The target is an HPr domain-containing protein from Oscillospiraceae, and the sequence used here may be just one domain of it. The site is a largely helical surface, rich in charged side chains and edged by loops.

Target sequence: MRKEDIPKGIITNMIKAYIRINDLNDIKTLHEAALSCKYDLVVQSVTKILNPKSLMGIFGLGTKKTVSLVAKYDDKRDFLEKFGDLIST

The binder is an antibody Fv, starting from: VH: QVQLVQSGAEVKKPGASVKVSCKAFGYTFTDQQIHWVRQAPGQGLEWVGWIGPRFDAANYAQKFQGRVTMTRDTSISTAYMELSRLRSDDTAVYYCARRDSKIRALDIWGQGTMVTVSS VL: DIQMTQSPSSVSASVGDRVTIACRASESVSSVVNWYQQRPGKAPQLLIYAASNLQSGVPSRFSGSGSGTDFTLTINSLQPEDFATYYCQQNARSPWTFGGGTKLEIK

The two are predicted to dock like this:
């Protein structure tokens, strides 16, 4: 890869948001939204890194907690359309 | 109980703009997205775009990009769609619809607003 | 954009009949397909969400199935109020797209 091919604003190639998971419905919402994504996603908790596209993986997340959702995607509008309902303030 | 109520029918000339309102009742407006869908006479449904409830976020179908603006006023639980540089093929019924955050589908629809563009 | 192709475009049926309406996506949409009913002169109403889940208040004679690219809506034992136009819709990817509609008419 040539030096001029390195993307400008590489720190913004990823979107990181904190999401609140209160109940199993929130886990299902996260999973279904993740399945509709064409880009890679990671859920990060204190002790775990999980794939929200894997139902078995994400059930290990638990409820009543705030976790990080990370997307390798720079179109914030799609991210907010899919996951904005879960984003904690 | 839950409903969306839209502004009345509009007759416009080509080149004008129209702004349609959509007032929400019976639910927490800031929890749910509002989508806009139009239907030309005798035709099917066409998605126009959406506006987010809590963030400054909206997205539009490419064919409307640059001509449509979606806004909201959360103090009166109202969403707006403004379409500019109207053409005769913009003649349609314009619906607002709530996207429920749990089922992720358009579960409540407004009654529709007929916009007629004629010279 | 993901194209949703509905078939048939119209169907003529009698009260009591079973009708199946097909919807095909141009690329996989997982199970992210919804079905709407539109009676003449009325706004659409949600029937089925996420391919197979019946919306609250919708009669059990309606059912949906499918995943990936092929989806069906089935109406068992048609009632007079079911004569309407039916639309499938995907919301897996922006822009959201609807099928062309299937008009269900009384024979």
């Amino acid at each position: 890869m040539r030096k001029e091919d390195i993307p400008k604003g590489i720190i913004t190639n990823m979107i990181k948001a904190y999401i609140r998971i209160n109940d199993l419905n929130d886990i299902k919402t996260l999973h279904e939204a993740a399945l509709s994504c064409k880009y890679d996603l990671v859920v990060q908790s204190v002790t775990k890194i999980l794939n929200p596209k894997s139902l078995m993986g994400i059930f290990g997340l638990g409820t009543k907690k705030t976790v990080s959702l990370v997307a390798k995607y720079d179109d914030k509008r799609d991210f907010l359309e899919k996951f904005g309902d879960l984003i904690s303030t | 109980q839950v409903q969306l109520v839209q502004s009345g029918a509009e007759v416009k000339k080509p080149g004008a703009s129209v702004k349609v309102s959509c007032k929400a009742f019976g639910y927490t407006f800031t929890d749910q997205q509002i989508h806009w869908v139009r239907q030309a006479p005798g035709q099917g449904l066409e998605w126009v775009g959406w506006i987010g409830p809590r963030f400054d976020a909206a997205n539009y179908a490419q064919k409307f990009q640059g001509r449509v603006t979606m806004t909201r006023d959360t103090s009166i639980s109202t969403a707006y769609m403004e379409l500019s540089r109207l053409r005769s093929d913009d003649t349609a019924v314009y619906y607002c619809a709530r996207r429920d955050s749990k089922i992720r589908a358009l579960d409540i629809w407004g009654q529709g607003t007929m916009v007629t563009v004629s010279s | 954009d993901i194209q949703m192709t509905q078939s048939p475009s119209s169907v003529s049926a009698s009260v009591g009949d079973r009708v199946t309406i097909a919807c095909r996506a141009s690329e996989s949409v997982s199970s992210v397909v919804n079905w709407y009913q539109q009676r003449p002169g009325k706004a659409p109403q949600l029937l089925i969400y996420a391919a197979s889940n019946l919306q609250s208040g919708v009669p059990s004679r309606f059912s949906g199935s499918g995943s990936g690219t092929d989806f069906t809506l089935t109406i068992n034992s048609l009632q007079p109020e079911d004569f309407a136009t039916y639309y499938c819709q995907q919301n897996a990817r922006s822009p959201w797209t609807f099928g062309g509609g299937t008009k269900l008419e009384i024979k």

Binder residues are marked HC for the heavy chain or LC for the light chain, and unmarked residues belong to the target. Numbering runs sequentially along each chain. All structures and binding outcomes here are computed, and none is measured.

At the start, the heavy chain makes most of the contacts. HC W50 rests against E81, HC F55 covers L80 and I87, and HC R54 hydrogen-bonds to the backbone of G84 and I87. HC R99 forms salt bridges with E81 and D85, and HC R104 also pairs with D85. Each design is built on the best design so far and compared with it.

Q: What does HC W50S do in CDR-H2?

A: By the model, it makes binding less likely. The tryptophan lies against E81, and with serine no reliable pose emerges. A side chain this small probably cannot replace the ring's broad surface.

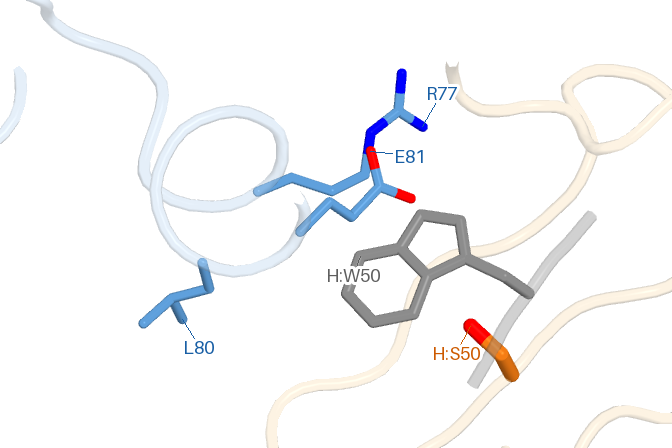
HC W50S near R77, L80 and E81, with the old side chain gray, the new one orange and target residues blue. Here and below, any dashes link polar atoms that lie close in one sampled model; some don't hold up in repeat predictions, and the text doesn't count them.

Q: How does LC S30E fare in CDR-L1?

A: This design is less likely to bind, by the model. The serine only grazes L35, and the variant cannot be placed with confidence. Added negative charge may be unwelcome near the target's E32.

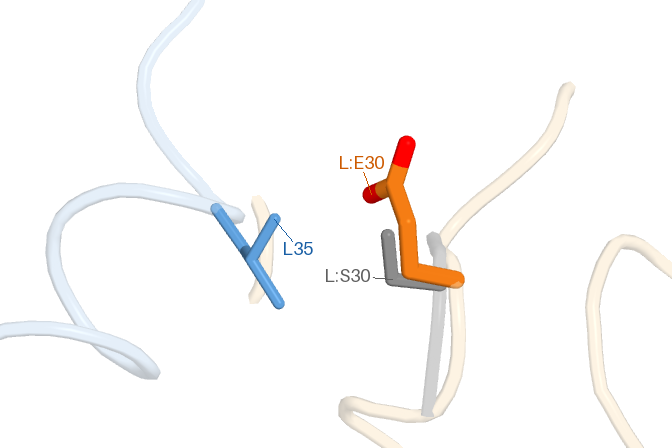
LC S30E laid onto the earlier design's pose, beside L35.

Q: What about HC H35R in CDR-H1?

A: The model rates it less likely to bind. The histidine has no lasting target contact and the variant has no dependable pose, so contacts do not explain the result.

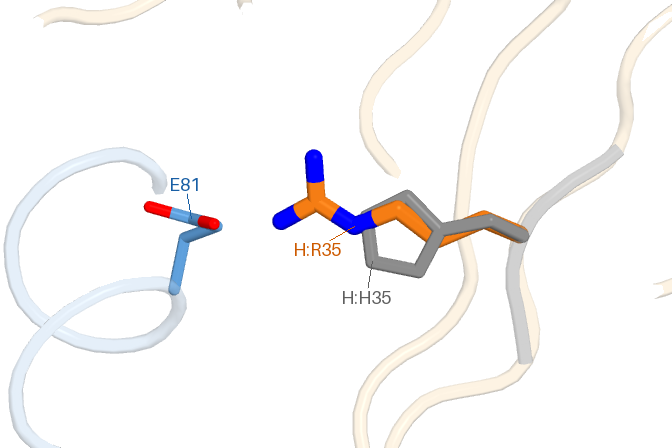
HC H35R laid onto the earlier design's pose, beside E81.

Q: What follows from LC V32S in CDR-L1?

A: Binding becomes more likely, by the model, and the edit is kept. Valine and serine both just brush S36, so the contacts offer no clear cause. A small polar group may simply suit these polar surroundings better.

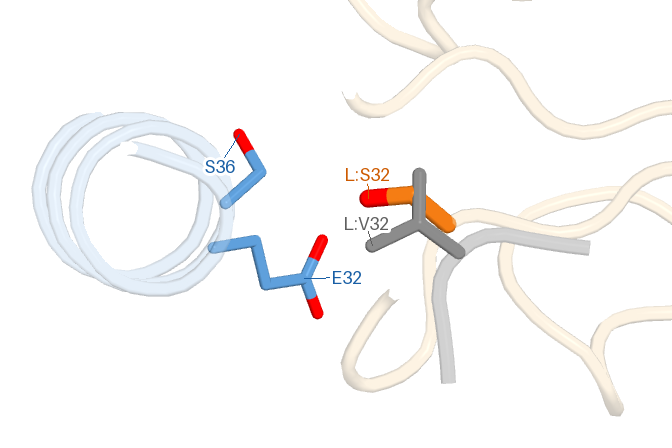
LC V32S with target residues E32 and S36.

Q: What happens with LC A92F in CDR-L3?

A: The design is more likely to bind, by the model, and becomes the best design so far. Alanine offers only a hydrogen bond from its backbone to K82. Phenylalanine lies across E32, L35 and S36, and its backbone bonds to S36.

LC S30 and LC S32 gain hydrogen bonds to E32, and HC W50 gains one to E81, while heavy-chain bonds to the backbone of E81 and G84 disappear. The ring appears to seat the light chain against this helix, bringing its serines within bonding reach.

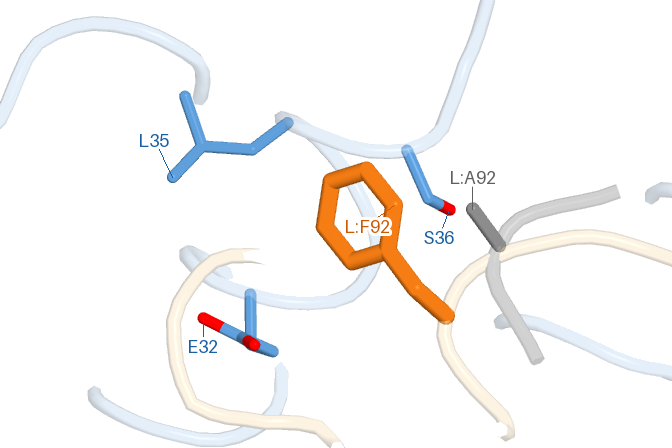
LC A92F with target residues E32, L35 and S36.

Q: How does HC W50K + HC R104N + LC F92H compare?

A: It is far less likely to bind, by the model, and yields no trustworthy pose. The edits replace the tryptophan on L80 and E81, the arginine paired with D85, and the phenylalanine on the helix around L35. Any of these losses could matter, and their shares cannot be separated.

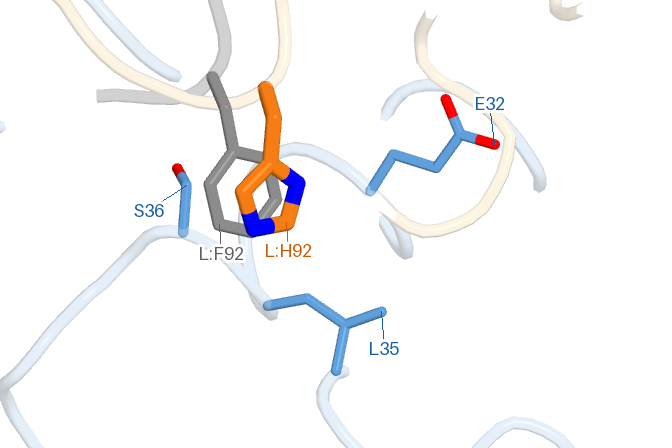
LC F92H with target residues E32, L35 and S36.

Q: What does LC F92T do on its own?

A: The model makes binding far less likely. Threonine hydrogen-bonds to the backbone of S36 and, through its own backbone, to K82, but the ring's packing is gone. The pose shifts, HC W50 loses its bond to E81, and HC F55 leaves L80. Some heavy-chain polar contacts return, apparently without making up for the lost surface.

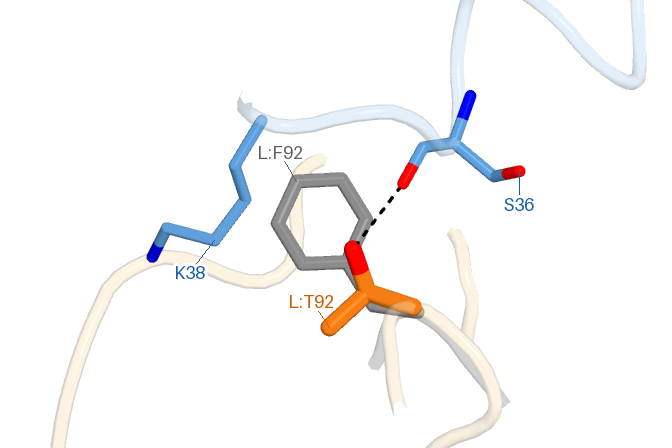
LC F92T near S36 and K38, with the old binder laid onto the new pose.

Q: What comes of HC R54F + HC R99K + LC S30N?

A: This combination is far less likely to bind, by the model. Beforehand, HC R54 bonds to the backbone of I87, HC R99 pairs with D85, and LC S30 bonds to E32. Afterward there is no convincing pose. A phenylalanine side chain cannot donate arginine's hydrogen bonds, but the other edits may also contribute.

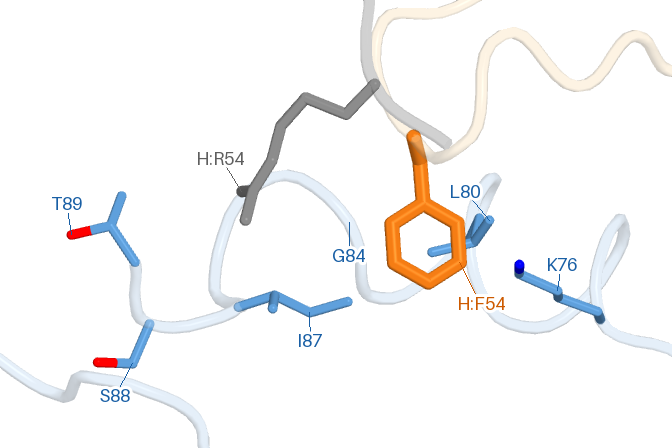
HC R54F laid onto the earlier design's pose, with K76, L80, G84, I87, S88 and T89.

Q: Where does LC S32R lead?

A: It leads to a design far less likely to bind, by the model. The serine's hydrogen bond to E32 gives way to salt bridges with D26 and D85 in a different pose. Arginine is probably too long for the earlier arrangement, and new salt bridges need not repay the cost of rearranging an interface.

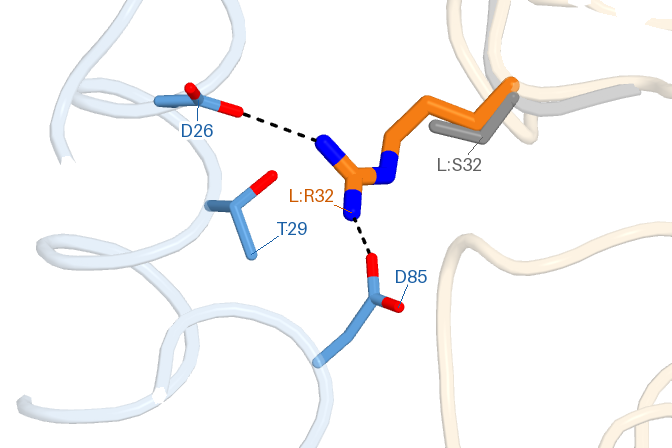
LC S32R near D26, T29 and D85, with the old binder laid onto the new pose.

Q: What is the effect of HC Q33W + HC A58E + HC R99N?

A: Binding is about as likely as before, by the model, so the edits are not kept. Asparagine gives up the HC R99 salt bridge to D85. However, HC W33 presses on D85 and hydrogen-bonds to it, where glutamine only skimmed L80 and E81, and HC S101 also gains a bond to D85. The backbone of HC E58 bonds to R77, which alanine hardly reached. These gains may offset the missing bridge and reduced packing on L80.

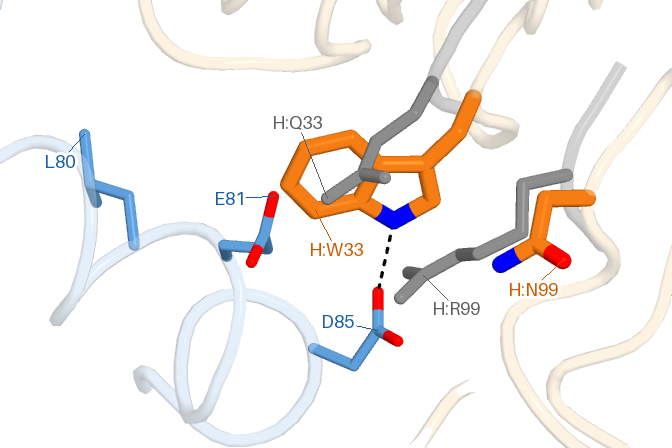
HC Q33W + HC R99N with target residues L80, E81 and D85.

Q: How does LC W96Y fare in CDR-L3?

A: The model finds it about equally likely to bind, and tryptophan stays. Tyrosine turns a glancing contact with E81 into packing and a hydrogen bond. Other contacts appear too, but HC W50 leaves L80 and HC R104 loses its bond to the K82 backbone, so the trade seems even.

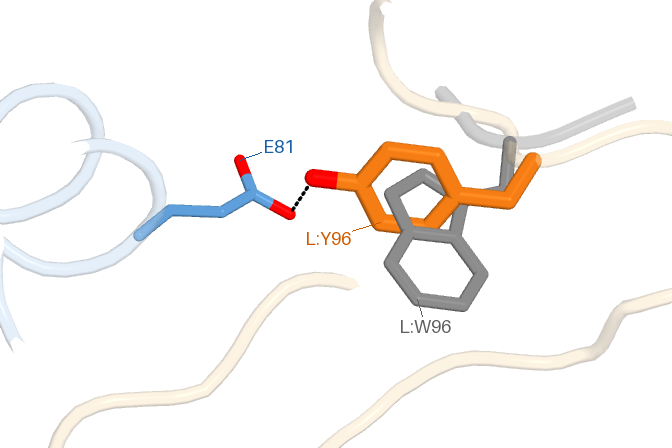
LC W96Y with target residue E81.

Q: And LC W96M, at the same position?

A: This one is less likely to bind, by the model. Methionine loses even the light touch on E81, and HC F55 comes off L80. Since tyrosine is tolerated, an aromatic ring here may help support the surrounding interface.

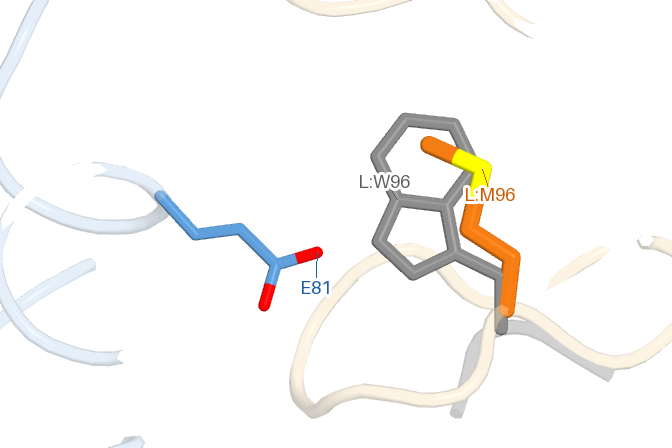
LC W96M with target residue E81.

Q: What happens with HC S101R + LC S31G + LC R93E?

A: By the model, binding is far less likely. Locally the charges match: HC R101 keeps serine's packing on D85 and adds salt bridges to D26 and D85, while LC E93 pairs with K38, where arginine faced a like charge. Yet LC G31 loses the backbone bond to E32, the pose shifts, and the HC W50 bond to E81 and HC R104 bridge to D85 break. The wider disruption probably outweighs the new pairs, though no single edit can be blamed.

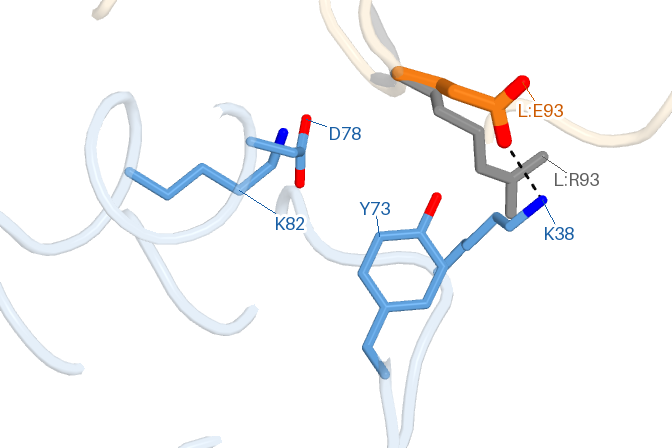
LC R93E near K38, Y73, D78 and K82, with the old binder laid onto the new pose.

Q: How does HC T28I + HC G52Y + LC V33L compare?

A: The design is more likely to bind, by the model, and all three edits carry forward. Where glycine had no stable contact, HC Y52 in CDR-H2 lies against L80 and G84 and hydrogen-bonds to D85 and to the backbone of G84 and D85. Having no side chain, G84 leaves room for a ring to approach the helix closely.

The other two positions make no steady contact before or after. Tyrosine is therefore the likeliest cause, although it is not tested alone.

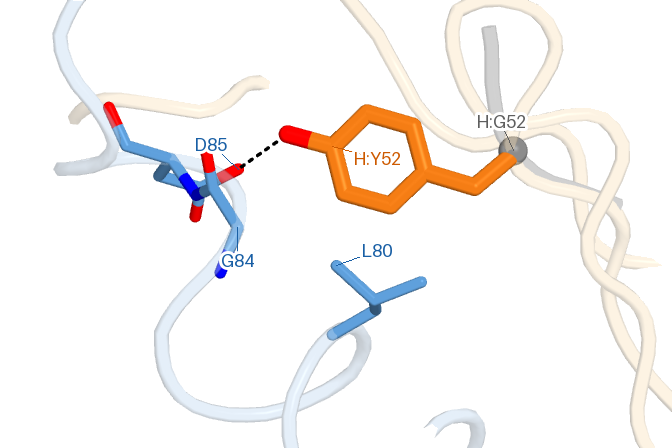
HC G52Y with target residues L80, G84 and D85.

Q: What does HC R99S do in CDR-H3?

A: It leaves the design far less likely to bind, by the model. Serine loses the salt bridge to D85 and makes no lasting contact, while packing on R77 and T29 also lapses. The earlier design with HC R99N may have tolerated losing this bridge because HC W33 and HC S101 supplied new bonds to D85.

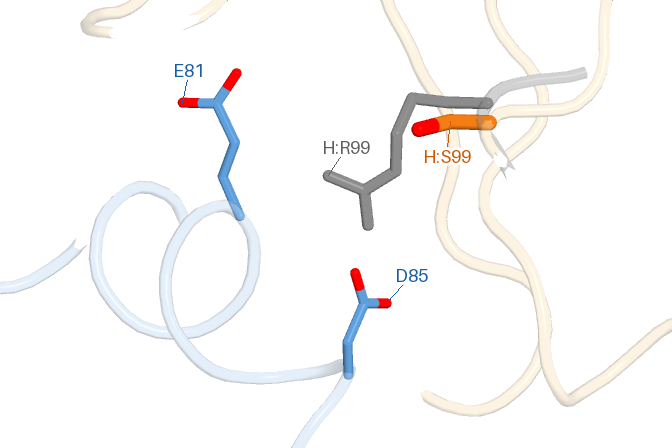
HC R99S with target residues E81 and D85.

Q: What about LC F92R?

A: The model judges it less likely to bind. Arginine still leans on S36 and bonds to the backbone of L35, but it no longer covers E32, and LC S30, LC S31 and LC S32 each lose a bond to that glutamate. This again suggests that phenylalanine helps hold CDR-L1 against the target.

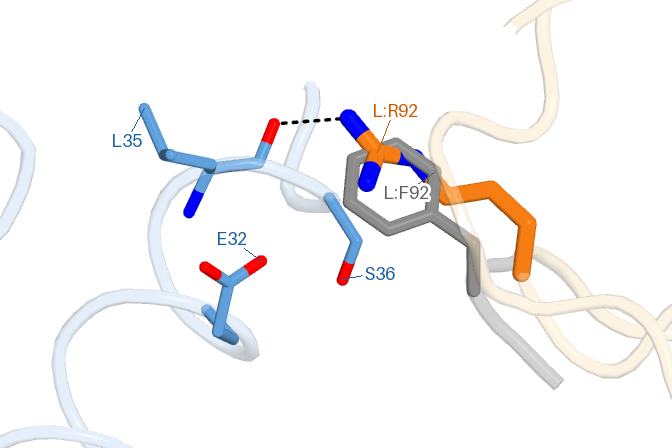
LC F92R with target residues E32, L35 and S36.

Q: What follows from HC N59Y + HC R99K + LC R93H?

A: Binding is less likely, by the model. HC Y59 firms up a faint contact with R77, and HC K99 retains the D85 bridge and bonds to the E81 backbone. LC H93 bonds to K82 in place of arginine's contacts with S36 and K38. Elsewhere, HC Q33 and HC W50 lose their bonds to E81 and HC F55 leaves G84. These losses may tip the balance, but their source among the edits is unclear.

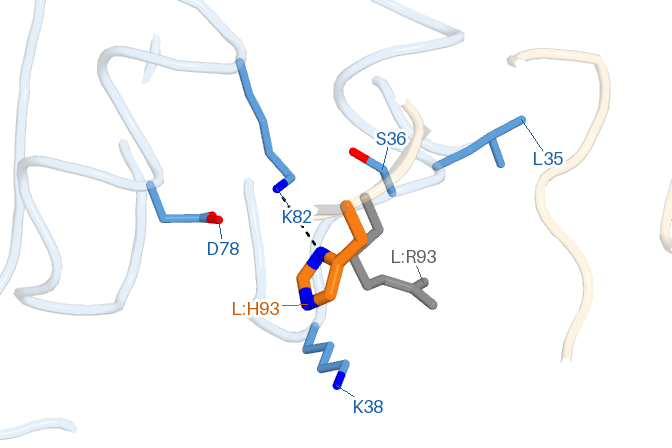
LC R93H with target residues L35, S36, K38, D78 and K82.

Q: What comes of HC I28T + HC Q33T + LC S31T?

A: The likelihood of binding is about unchanged, by the model, and the edits are not kept. HC position 28 still has no steady contact, and LC T31 preserves the bond to E32, which comes from its backbone. HC T33 drops glutamine's bond to the E81 backbone and HC W50 leaves R77, apparently at little net cost.

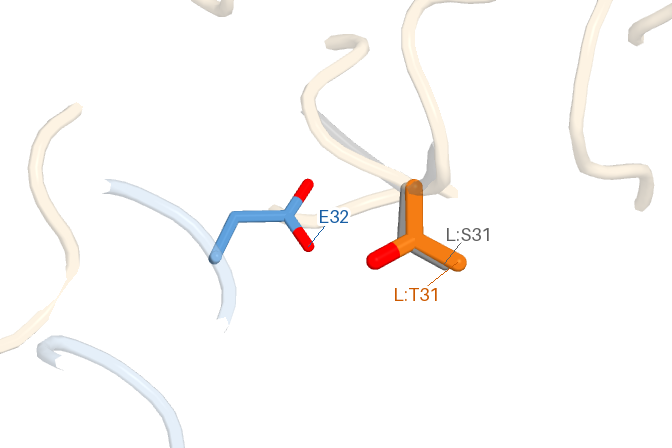
LC S31T with target residue E32.

The best design overall carries HC T28I + HC G52Y + LC V32S + LC V33L + LC A92F. By the model, it is far more likely to bind than the start, and its predicted interface is moderately confident.

Its sequence: VH: QVQLVQSGAEVKKPGASVKVSCKAFGYIFTDQQIHWVRQAPGQGLEWVGWIYPRFDAANYAQKFQGRVTMTRDTSISTAYMELSRLRSDDTAVYYCARRDSKIRALDIWGQGTMVTVSS VL: DIQMTQSPSSVSASVGDRVTIACRASESVSSSLNWYQQRPGKAPQLLIYAASNLQSGVPSRFSGSGSGTDFTLTINSLQPEDFATYYCQQNFRSPWTFGGGTKLEIK

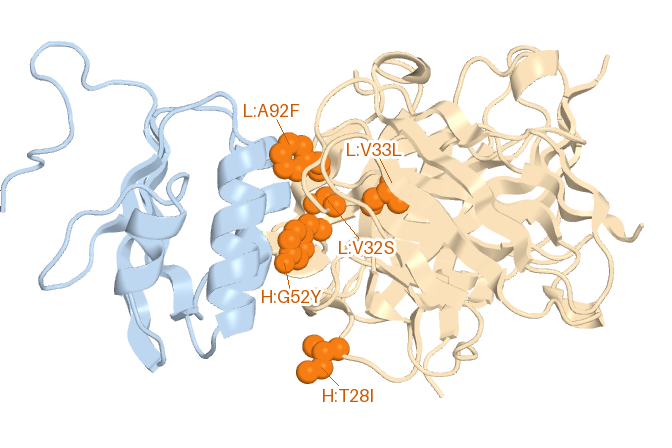
The whole final complex, with the target pale blue, the binder pale orange and side chains that differ from the start as orange spheres.

Against this target, the predictions favor aromatic packing on two helical patches, supported by polar bonds to their acidic residues. Around E32, L35 and S36, they prefer phenylalanine at LC 92, with small serines at LC 30 and LC 32 bonding to E32. From R77 to I87, they favor the rings of HC W50, HC Y52 and HC F55, with HC R54 bonding to the backbone of I87 and S88. D85 is well served by arginines at HC 99 and HC 104, and LC 96 suits tryptophan or tyrosine.

The predictions argue against replacing those rings with nonaromatic side chains, removing a partner of D85 without supplying another, placing glutamate at LC 30, or placing arginine at LC 32 or HC 35. They also disfavor adding salt bridges at the price of a pose that engages both patches.